# A nanobody against the small subunit of nitrite reductase (NADH)

The target is the nitrite reductase (NADH) small subunit, shown here as a sequence that may cover only one domain.

Target sequence: MENNWIAIGHIDDIPLRGARCVKTPQGKIAVFRTAENEVFAIEDHCPHKGGPLSQGIVHGKAVTCPLHNWVISLESGKALGADEGAVATIDIRNEAGALSIRLTHQMMAAAE

Starting nanobody, with both chains numbered sequentially from their first residue: QVQLVESGGGLVQPGGSLRLSCAASGFAVSDSFNNWYRQVPGQGLEWVTSISKDGRIHYADSVKGRFTVSRDNPKSTVSLQMNSLKPEDTGVYYCMALTGGGDIVLHWGQGTQVTVSS

Predicted starting complex, target first:
Amino acid sequence: MENNWIAIGHIDDIPLRGARCVKTPQGKIAVFRTAENEVFAIEDHCPHKGGPLSQGIVHGKAVTCPLHNWVISLESGKALGADEGAVATIDIRNEAGALSIRLTHQMMAAAE
Amino acid sequence: QVQLVESGGGLVQPGGSLRLSCAASGFAVSDSFNNWYRQVPGQGLEWVTSISKDGRIHYADSVKGRFTVSRDNPKSTVSLQMNSLKPEDTGVYYCMALTGGGDIVLHWGQGTQVTVSS
């Protein structure tokens, strides 16, 4: 299962309690770093109206969308509380600070 | 406008050599994280090698000792010297760069075909 892992840089590139957007030809991925140095990757597209989750406020393992204050779990991609909706989660790994995400074959092949 | 263009692919016999080149425009290669990937028909994209902004180089075990990546900042190119080629090195080779100080932008080249066959 070594295929389709795409190196995206180092955890130090992401601010604590912050995010970076990774723009790919097939879409945007938000990569989050929690205060406890955990990393999560989800589709950078809020379920409600497509707000950029990468610009949201990170609290624990959740992010609040900047457009309409929906709270999205970073672990599951699901809206929390009374809200409905989800975004796709993307596999991410941290190997001594080096970060990689696992893109689907379709996402990578369509780039070519 | 960021652009990556691979060249240097071709047909070569086992044991032969090829040198791939990736011409970059729209950014400084010294400010990017550069990678080579390859795609073998019927399989996913396989990482081959990387060179970081600070110049650190890593290779996949399958190519270590046979392939050498380099970066020429004045010429804005990244190169991959491939020696002792094997049939299993056959595939489309893609140059990839990560750029940006804020958002990370992933750029792919169009790919160049490498075929190692008797």

Everything said here about structure and binding comes from computational prediction, not from measurement.

## Step 1: G100→L

The outcome of G100→L is a predicted gain in binding to the target. G100 sits in CDR3 and, having no side chain, makes no steady contact with the target. L100 puts a hydrophobic side chain there, yet it only grazes the target's D13. So slight a contact hardly accounts for the gain; the added hydrophobic surface may contribute. L100 is carried forward in the parent sequence.

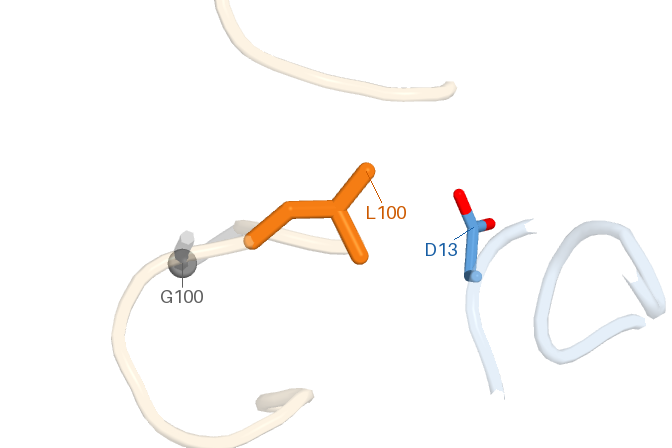
G100→L, with the old side chain in gray, the new one in orange and the target's D13 in blue. Dashes in these pictures mark polar contacts in a single prediction; the text follows the consensus of the predictions, so the two can differ.

## Step 2: F33→L

The F33→L variant was built from the parent sequence. Toward the target, it is predicted to be the weaker binder. In CDR1, F33 lies against the target's A7 and G9, two small residues in a strand. The position of L33 is too uncertain to read its contacts. Leucine is still hydrophobic but lacks the aromatic ring, and that loss is a likely reason for the decline. The parent sequence keeps F33.

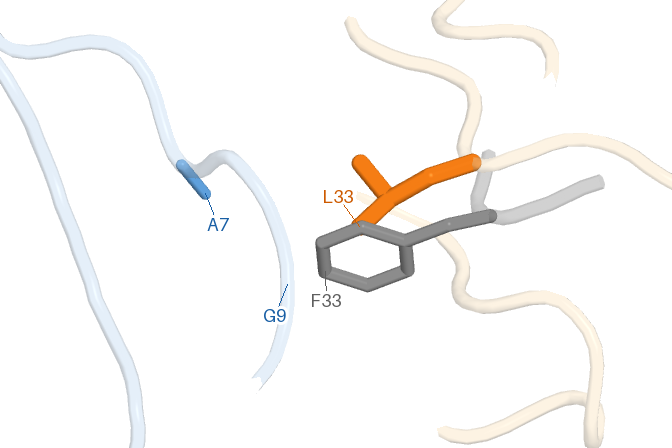
F33→L beside the target's A7 and G9.

## Step 3: I104→G

When you put I104→G into the binder, predicted affinity for the target falls by a large margin. I104, in CDR3, rests its side chain against the target's R20 and V22, while its backbone hydrogen-bonds with the backbones of C21 and K23. With G104, the model no longer settles on a clear arrangement. Glycine removes the whole hydrophobic side chain, which probably costs the contact with V22. I104 stays.

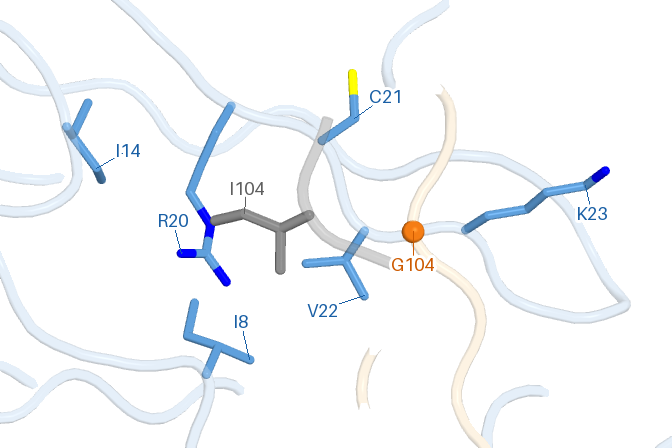
I104→G among the target residues I8, I14, R20, C21, V22 and K23.

## Step 4: H58→R

Predicted binding to the target under H58→R is preserved. H58 is a CDR2 residue with no steady contact on the target. R58 forms a salt bridge with the target's E95, a plausible pairing of opposite charges. The prediction shows no real benefit from it, so the parent sequence is unchanged.

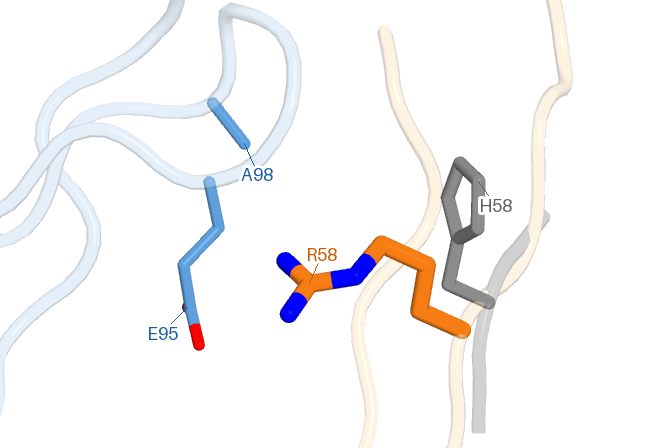
H58→R near the target's E95 and A98.

## Step 5: L98→I

Carrying L98→I, the binder is predicted to bind better than the parent sequence. L98, in CDR3, touches the target's I8; I98 touches both A7 and I8. Other CDR3 contacts appear too: L100 now meets the target's D13 and R20, and L106 reaches I8. Isoleucine has the same size and hydrophobic character as leucine but a different shape, which may suit this strand better. I98 joins L100 in the parent sequence.

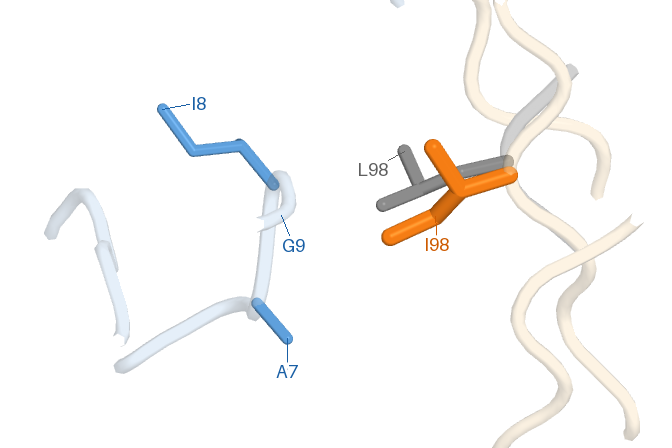
L98→I against the target's A7, I8 and G9.

## Step 6: H58→R

It seems that the H58→R variant, now built on the parent with I98 and L100, binds the target about as strongly as that parent, by prediction. H58 in CDR2 again has no steady contact, and this time neither does R58: the earlier salt bridge with E95 is absent. A charge that finds no steady partner would be expected to change little. H58 remains.

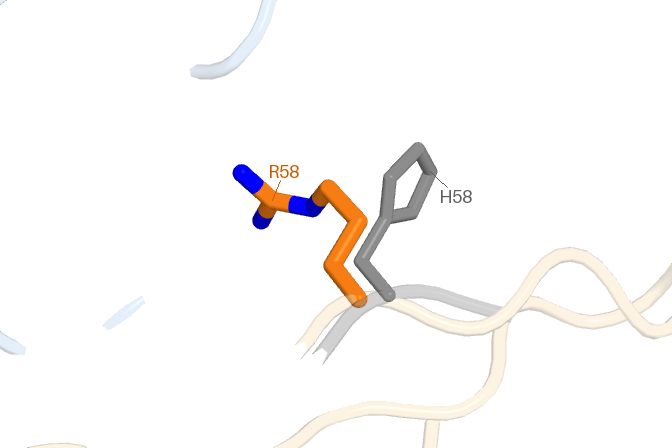
H58→R, with no target residue close enough to be drawn.

## Step 7: I104→S

The outcome of I104→S is a large predicted loss of binding to the target. I104 in CDR3 supplies hydrophobic contact with the target's R20 and V22, along with backbone hydrogen bonds to C21 and K23. The placement of S104 is not reliable enough to say which of these survive. Serine is small and polar, so it probably cannot replace isoleucine's contact with V22. The parent sequence is kept.

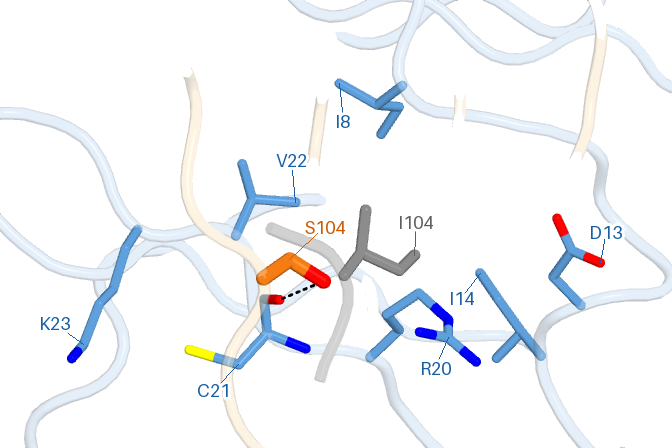
I104→S with the target's I8, D13, I14, R20, C21, V22 and K23.

## Step 8: M96→Y

The M96→Y variant was built from the parent sequence. Toward the target, it is predicted to be neither stronger nor weaker. M96, in CDR3, only skims the target's I6 and A7. Y96 makes fuller contact with I6, and its side chain hydrogen-bonds to the backbone of A7. Elsewhere, Y37 gains a side-chain hydrogen bond to the backbone of W5, and L106 reaches V22. These contacts look favorable, but they do not explain why predicted binding stays level. M96 is retained.

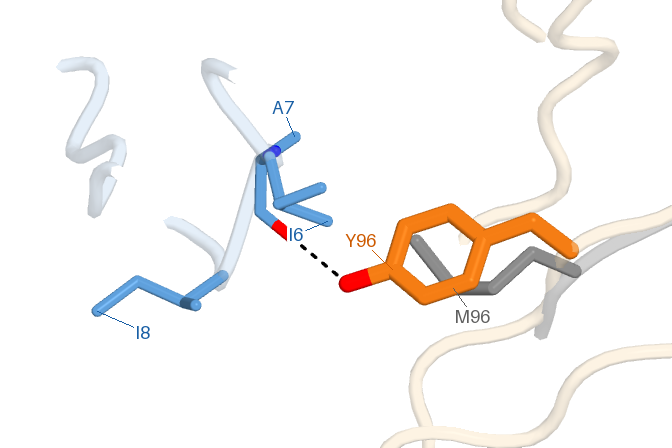
M96→Y beside the target's I6, A7 and I8.

## Step 9: N34→M and I57→L

When you put N34→M and I57→L into the binder together, predicted affinity for the target rises. N34 is in CDR1 and I57 in CDR2; neither has a steady target contact, and neither do M34 or L57. The one new contact is made by the framework residue L45, which now meets the target's I6. Any effect of the mutations themselves must be indirect, and the contacts do not reveal it. Since the two arrive as a pair, neither can be credited alone. Both enter the parent sequence, alongside I98 and L100.

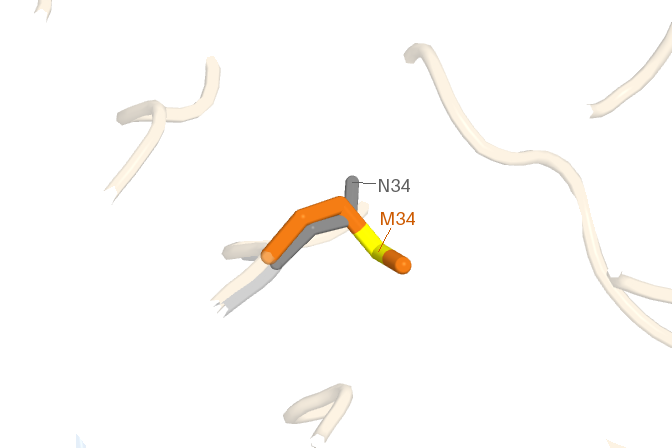
N34→M, with no target residue close enough to be drawn.

## Step 10: F33→L and I104→G

Predicted binding to the target under F33→L and I104→G is severely impaired. The pair removes an aromatic ring from CDR1, where F33 meets the target's A7 and G9, and a hydrophobic side chain from CDR3, where I104 meets R20 and V22. Neither replacement has a trustworthy position. Each mutation alone lowered predicted binding in an earlier parent, so both may contribute here, though this step cannot divide the loss. The parent sequence stands.

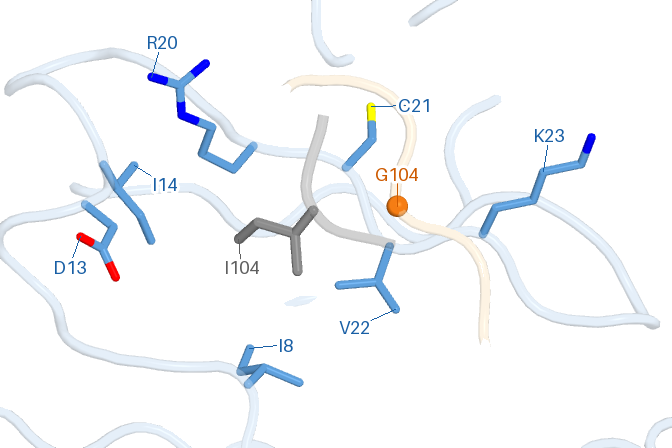
I104→G, from the double variant, with the target's I8, D13, I14, R20, C21, V22 and K23.

## Step 11: H58→R and I104→G

Carrying H58→R and I104→G, the binder is predicted to bind like the parent sequence, but in a shifted pose. R58 forms a salt bridge with the target's E95 and lies against A98. G104 keeps a backbone hydrogen bond with K23 but loses the contacts with R20, C21 and V22. F33 reaches I8, and K53 pairs with D13, while the binder's D54 comes near the like-charged D12. L45 gives up its contacts with N4, I6 and M108. The new charge pairs may offset the losses, but the shift makes any single cause uncertain. The parent sequence does not change.

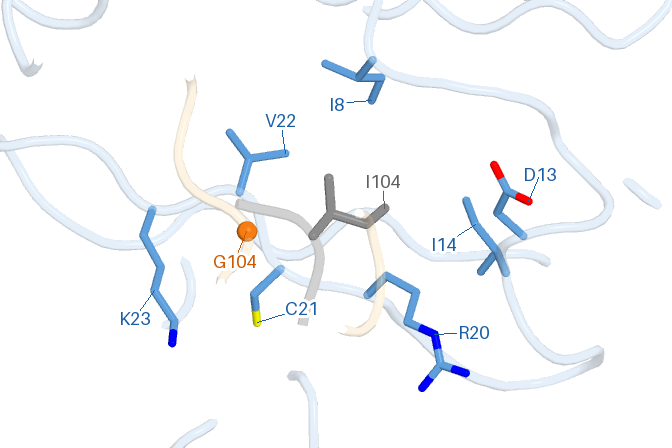
I104→G, from the double variant, with the target's I8, D13, I14, R20, C21, V22 and K23.

## Step 12: I104→T

It seems that the I104→T variant binds the target far less strongly than the parent sequence, by prediction. I104 in CDR3 touches the target's R20 and V22 and shares backbone hydrogen bonds with C21 and K23. T104 has no dependable placement. Threonine is smaller than isoleucine and carries a polar hydroxyl, a likely handicap next to V22. I104 is kept once more.

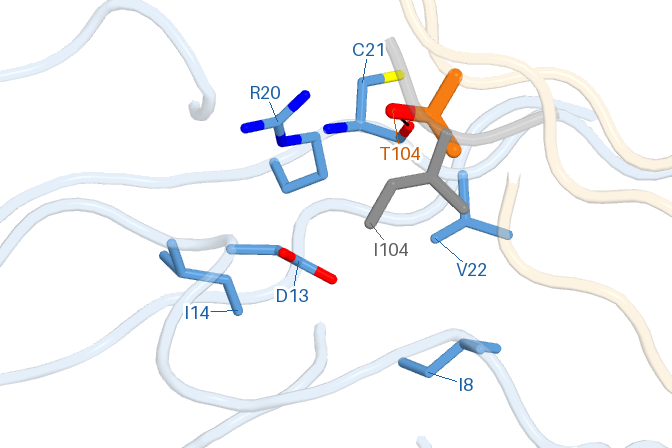
I104→T with the target's I8, D13, I14, R20, C21 and V22.

## Step 13: G101→I

The outcome of G101→I is no real predicted change in binding to the target. G101, in CDR3, makes a backbone hydrogen bond to the target's R20. I101 loses it and finds no steady contact in exchange, even with a large hydrophobic side chain. That bond therefore seems dispensable in the prediction. The parent sequence keeps G101.

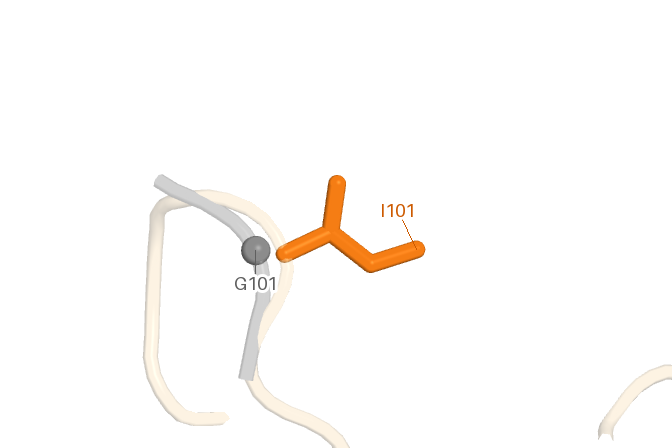
G101→I, with no target residue close enough to be drawn.

## Step 14: V105→F

The V105→F variant was built from the parent sequence. Toward the target, it is predicted to be much the weaker binder. V105, in CDR3, lies against the target's K23, and F105 does the same. The losses are at its neighbors: L100 leaves D13 and R20, and L106 leaves T24. Phenylalanine's greater bulk may disturb the loop. V105 stays.

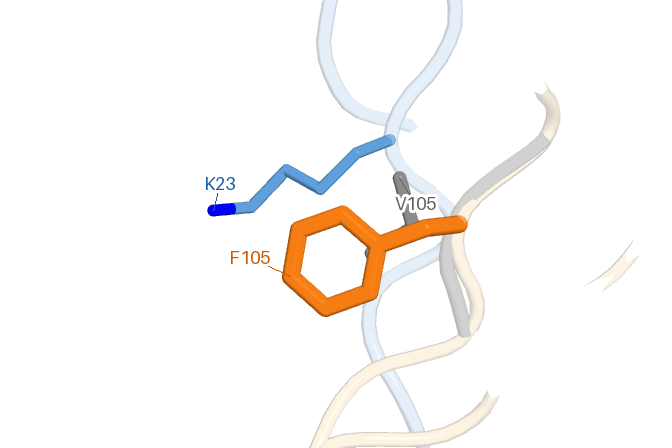
V105→F beside the target's K23.

## Step 15: F33→L

When you put F33→L into the binder again, now with M34, L57, I98 and L100 present, predicted affinity for the target falls sharply. F33 in CDR1 covers the target's A7 and G9; L33 keeps only a faint touch on A7. The smaller, non-aromatic side chain probably leaves part of this surface uncovered. F33 is retained.

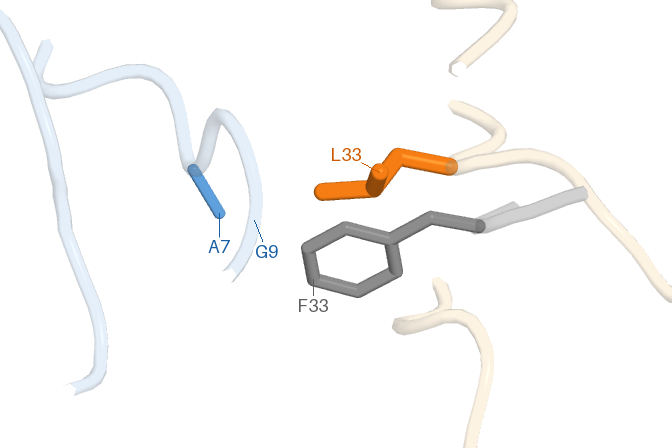
F33→L beside the target's A7 and G9.

## Step 16: V105→T

Predicted binding to the target under V105→T is badly impaired. V105 in CDR3 touches the target's K23, and T105 still does. The visible loss is G102's backbone hydrogen bond to R20. Threonine is close to valine in size but more polar, so polarity may be the problem, although the contacts alone do not prove it. The parent sequence holds.

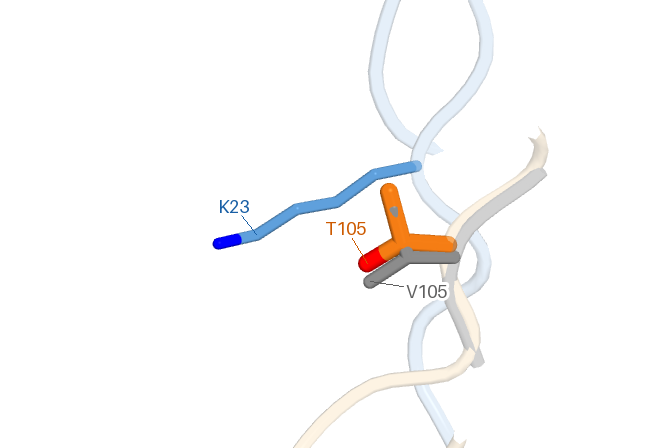
V105→T beside the target's K23.

## Step 17: F33→L and G102→R

Carrying F33→L and G102→R, the binder is predicted to bind far worse than the parent sequence. F33 in CDR1 meets the target's A7 and G9, while G102 in CDR3 gives a backbone hydrogen bond to R20. Neither new residue is placed with confidence. F33→L alone is already predicted to be harmful, so the share due to G102→R is unknown. An arginine there could also face repulsion from the target's like-charged R20. The parent sequence remains.

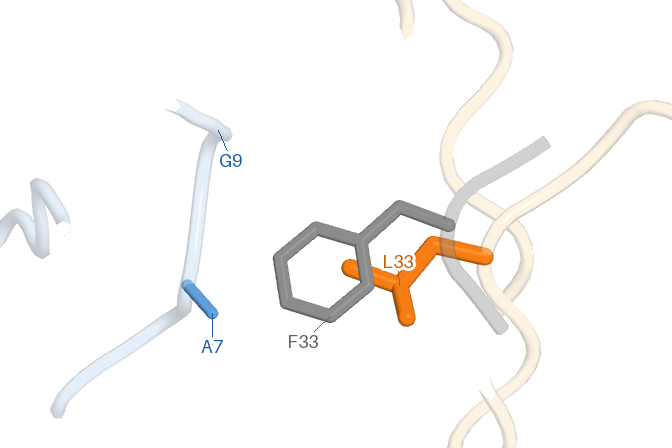
F33→L, from the double variant, beside the target's A7 and G9.

## Step 18: G102→A and L106→Q

It seems that the variant with G102→A and L106→Q binds the target far less strongly than the parent sequence, by prediction. Both sites are in CDR3. G102 makes a backbone hydrogen bond to the target's R20; L106 touches I8 and T24 and shares backbone hydrogen bonds with K23. Neither replacement can be located reliably. Polar glutamine is a poor match for I8, but the pair does not show which mutation matters more. Neither is adopted.

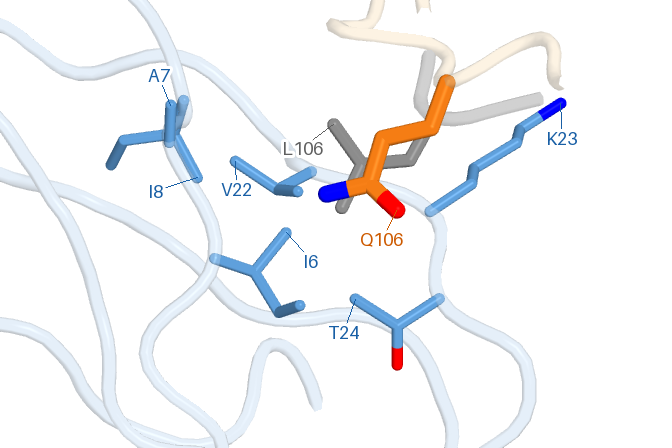
L106→Q, from the double variant, with the target's I6, A7, I8, V22, K23 and T24.

## Step 19: H58→R

The outcome of H58→R is no real predicted change in binding to the target. On the current parent, neither H58 nor R58 in CDR2 holds a steady contact. The added positive charge again lacks a lasting partner, which fits the level result. H58 stays.

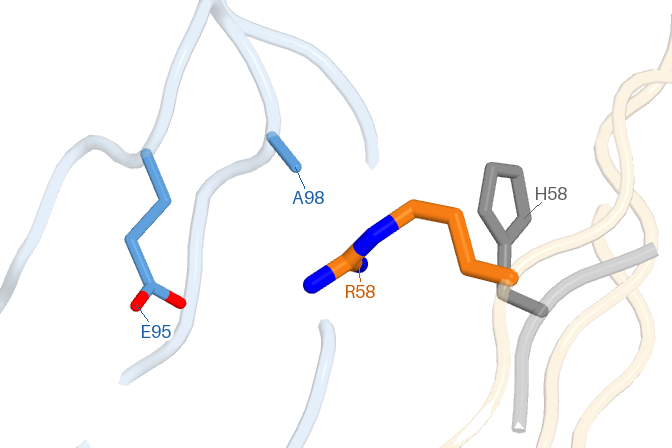
H58→R near the target's E95 and A98.

## The best sequence

The best design carries N34→M, I57→L, L98→I and G100→L, and is predicted to bind far better than the starting nanobody, with moderate confidence in its interface.

Final nanobody: QVQLVESGGGLVQPGGSLRLSCAASGFAVSDSFMNWYRQVPGQGLEWVTSISKDGRLHYADSVKGRFTVSRDNPKSTVSLQMNSLKPEDTGVYYCMAITLGGDIVLHWGQGTQVTVSS

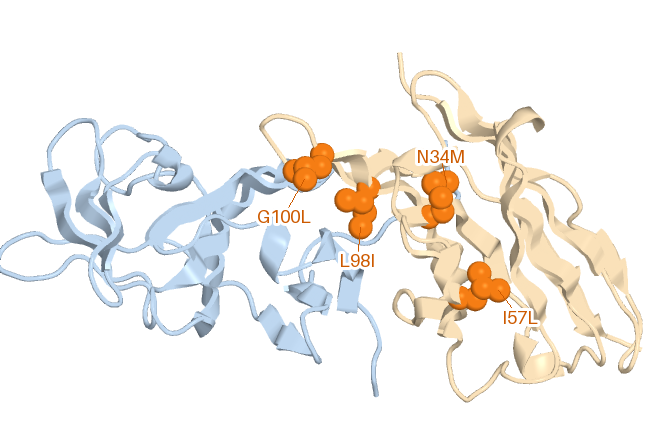
The whole final complex, with the target in pale blue, the binder in pale orange and the side chains that differ from the start as orange spheres.

## What this target wants from a binder

The predictions favor a hydrophobic CDR3 laid along the target's strands. Position 104 carries much of the interface: isoleucine suits R20 and V22, while glycine, serine and threonine are each predicted to be far worse as single changes. The exception is glycine paired with R58, which holds level only in a shifted pose. Position 105 favors valine over both bulky phenylalanine and polar threonine. Isoleucine at 98 and leucine at 100 are preferred to the starting residues.

In CDR1, position 33 favors phenylalanine against A7 and G9; leucine is predicted to lose binding every time it appears. D103, never varied, forms a salt bridge with the target's K23, so an acidic side chain looks sensible there. The framework residues Y37, L45 and W108, also unvaried, add contacts around the target's I6.

Other sites are more tolerant or less clear. Position 58 accepts histidine or arginine, 96 accepts methionine or tyrosine, and 101 accepts glycine or isoleucine, all with little predicted change. M34 and L57 help as a pair, for reasons the contacts do not show. Changes at 102 and 106 appear only in harmful combinations, so caution is warranted, but blame is not settled. Above all, the predictions advise against trimming or adding polarity to the hydrophobic side chain at 104, and against counting on a new contact or surface charge to improve binding by itself.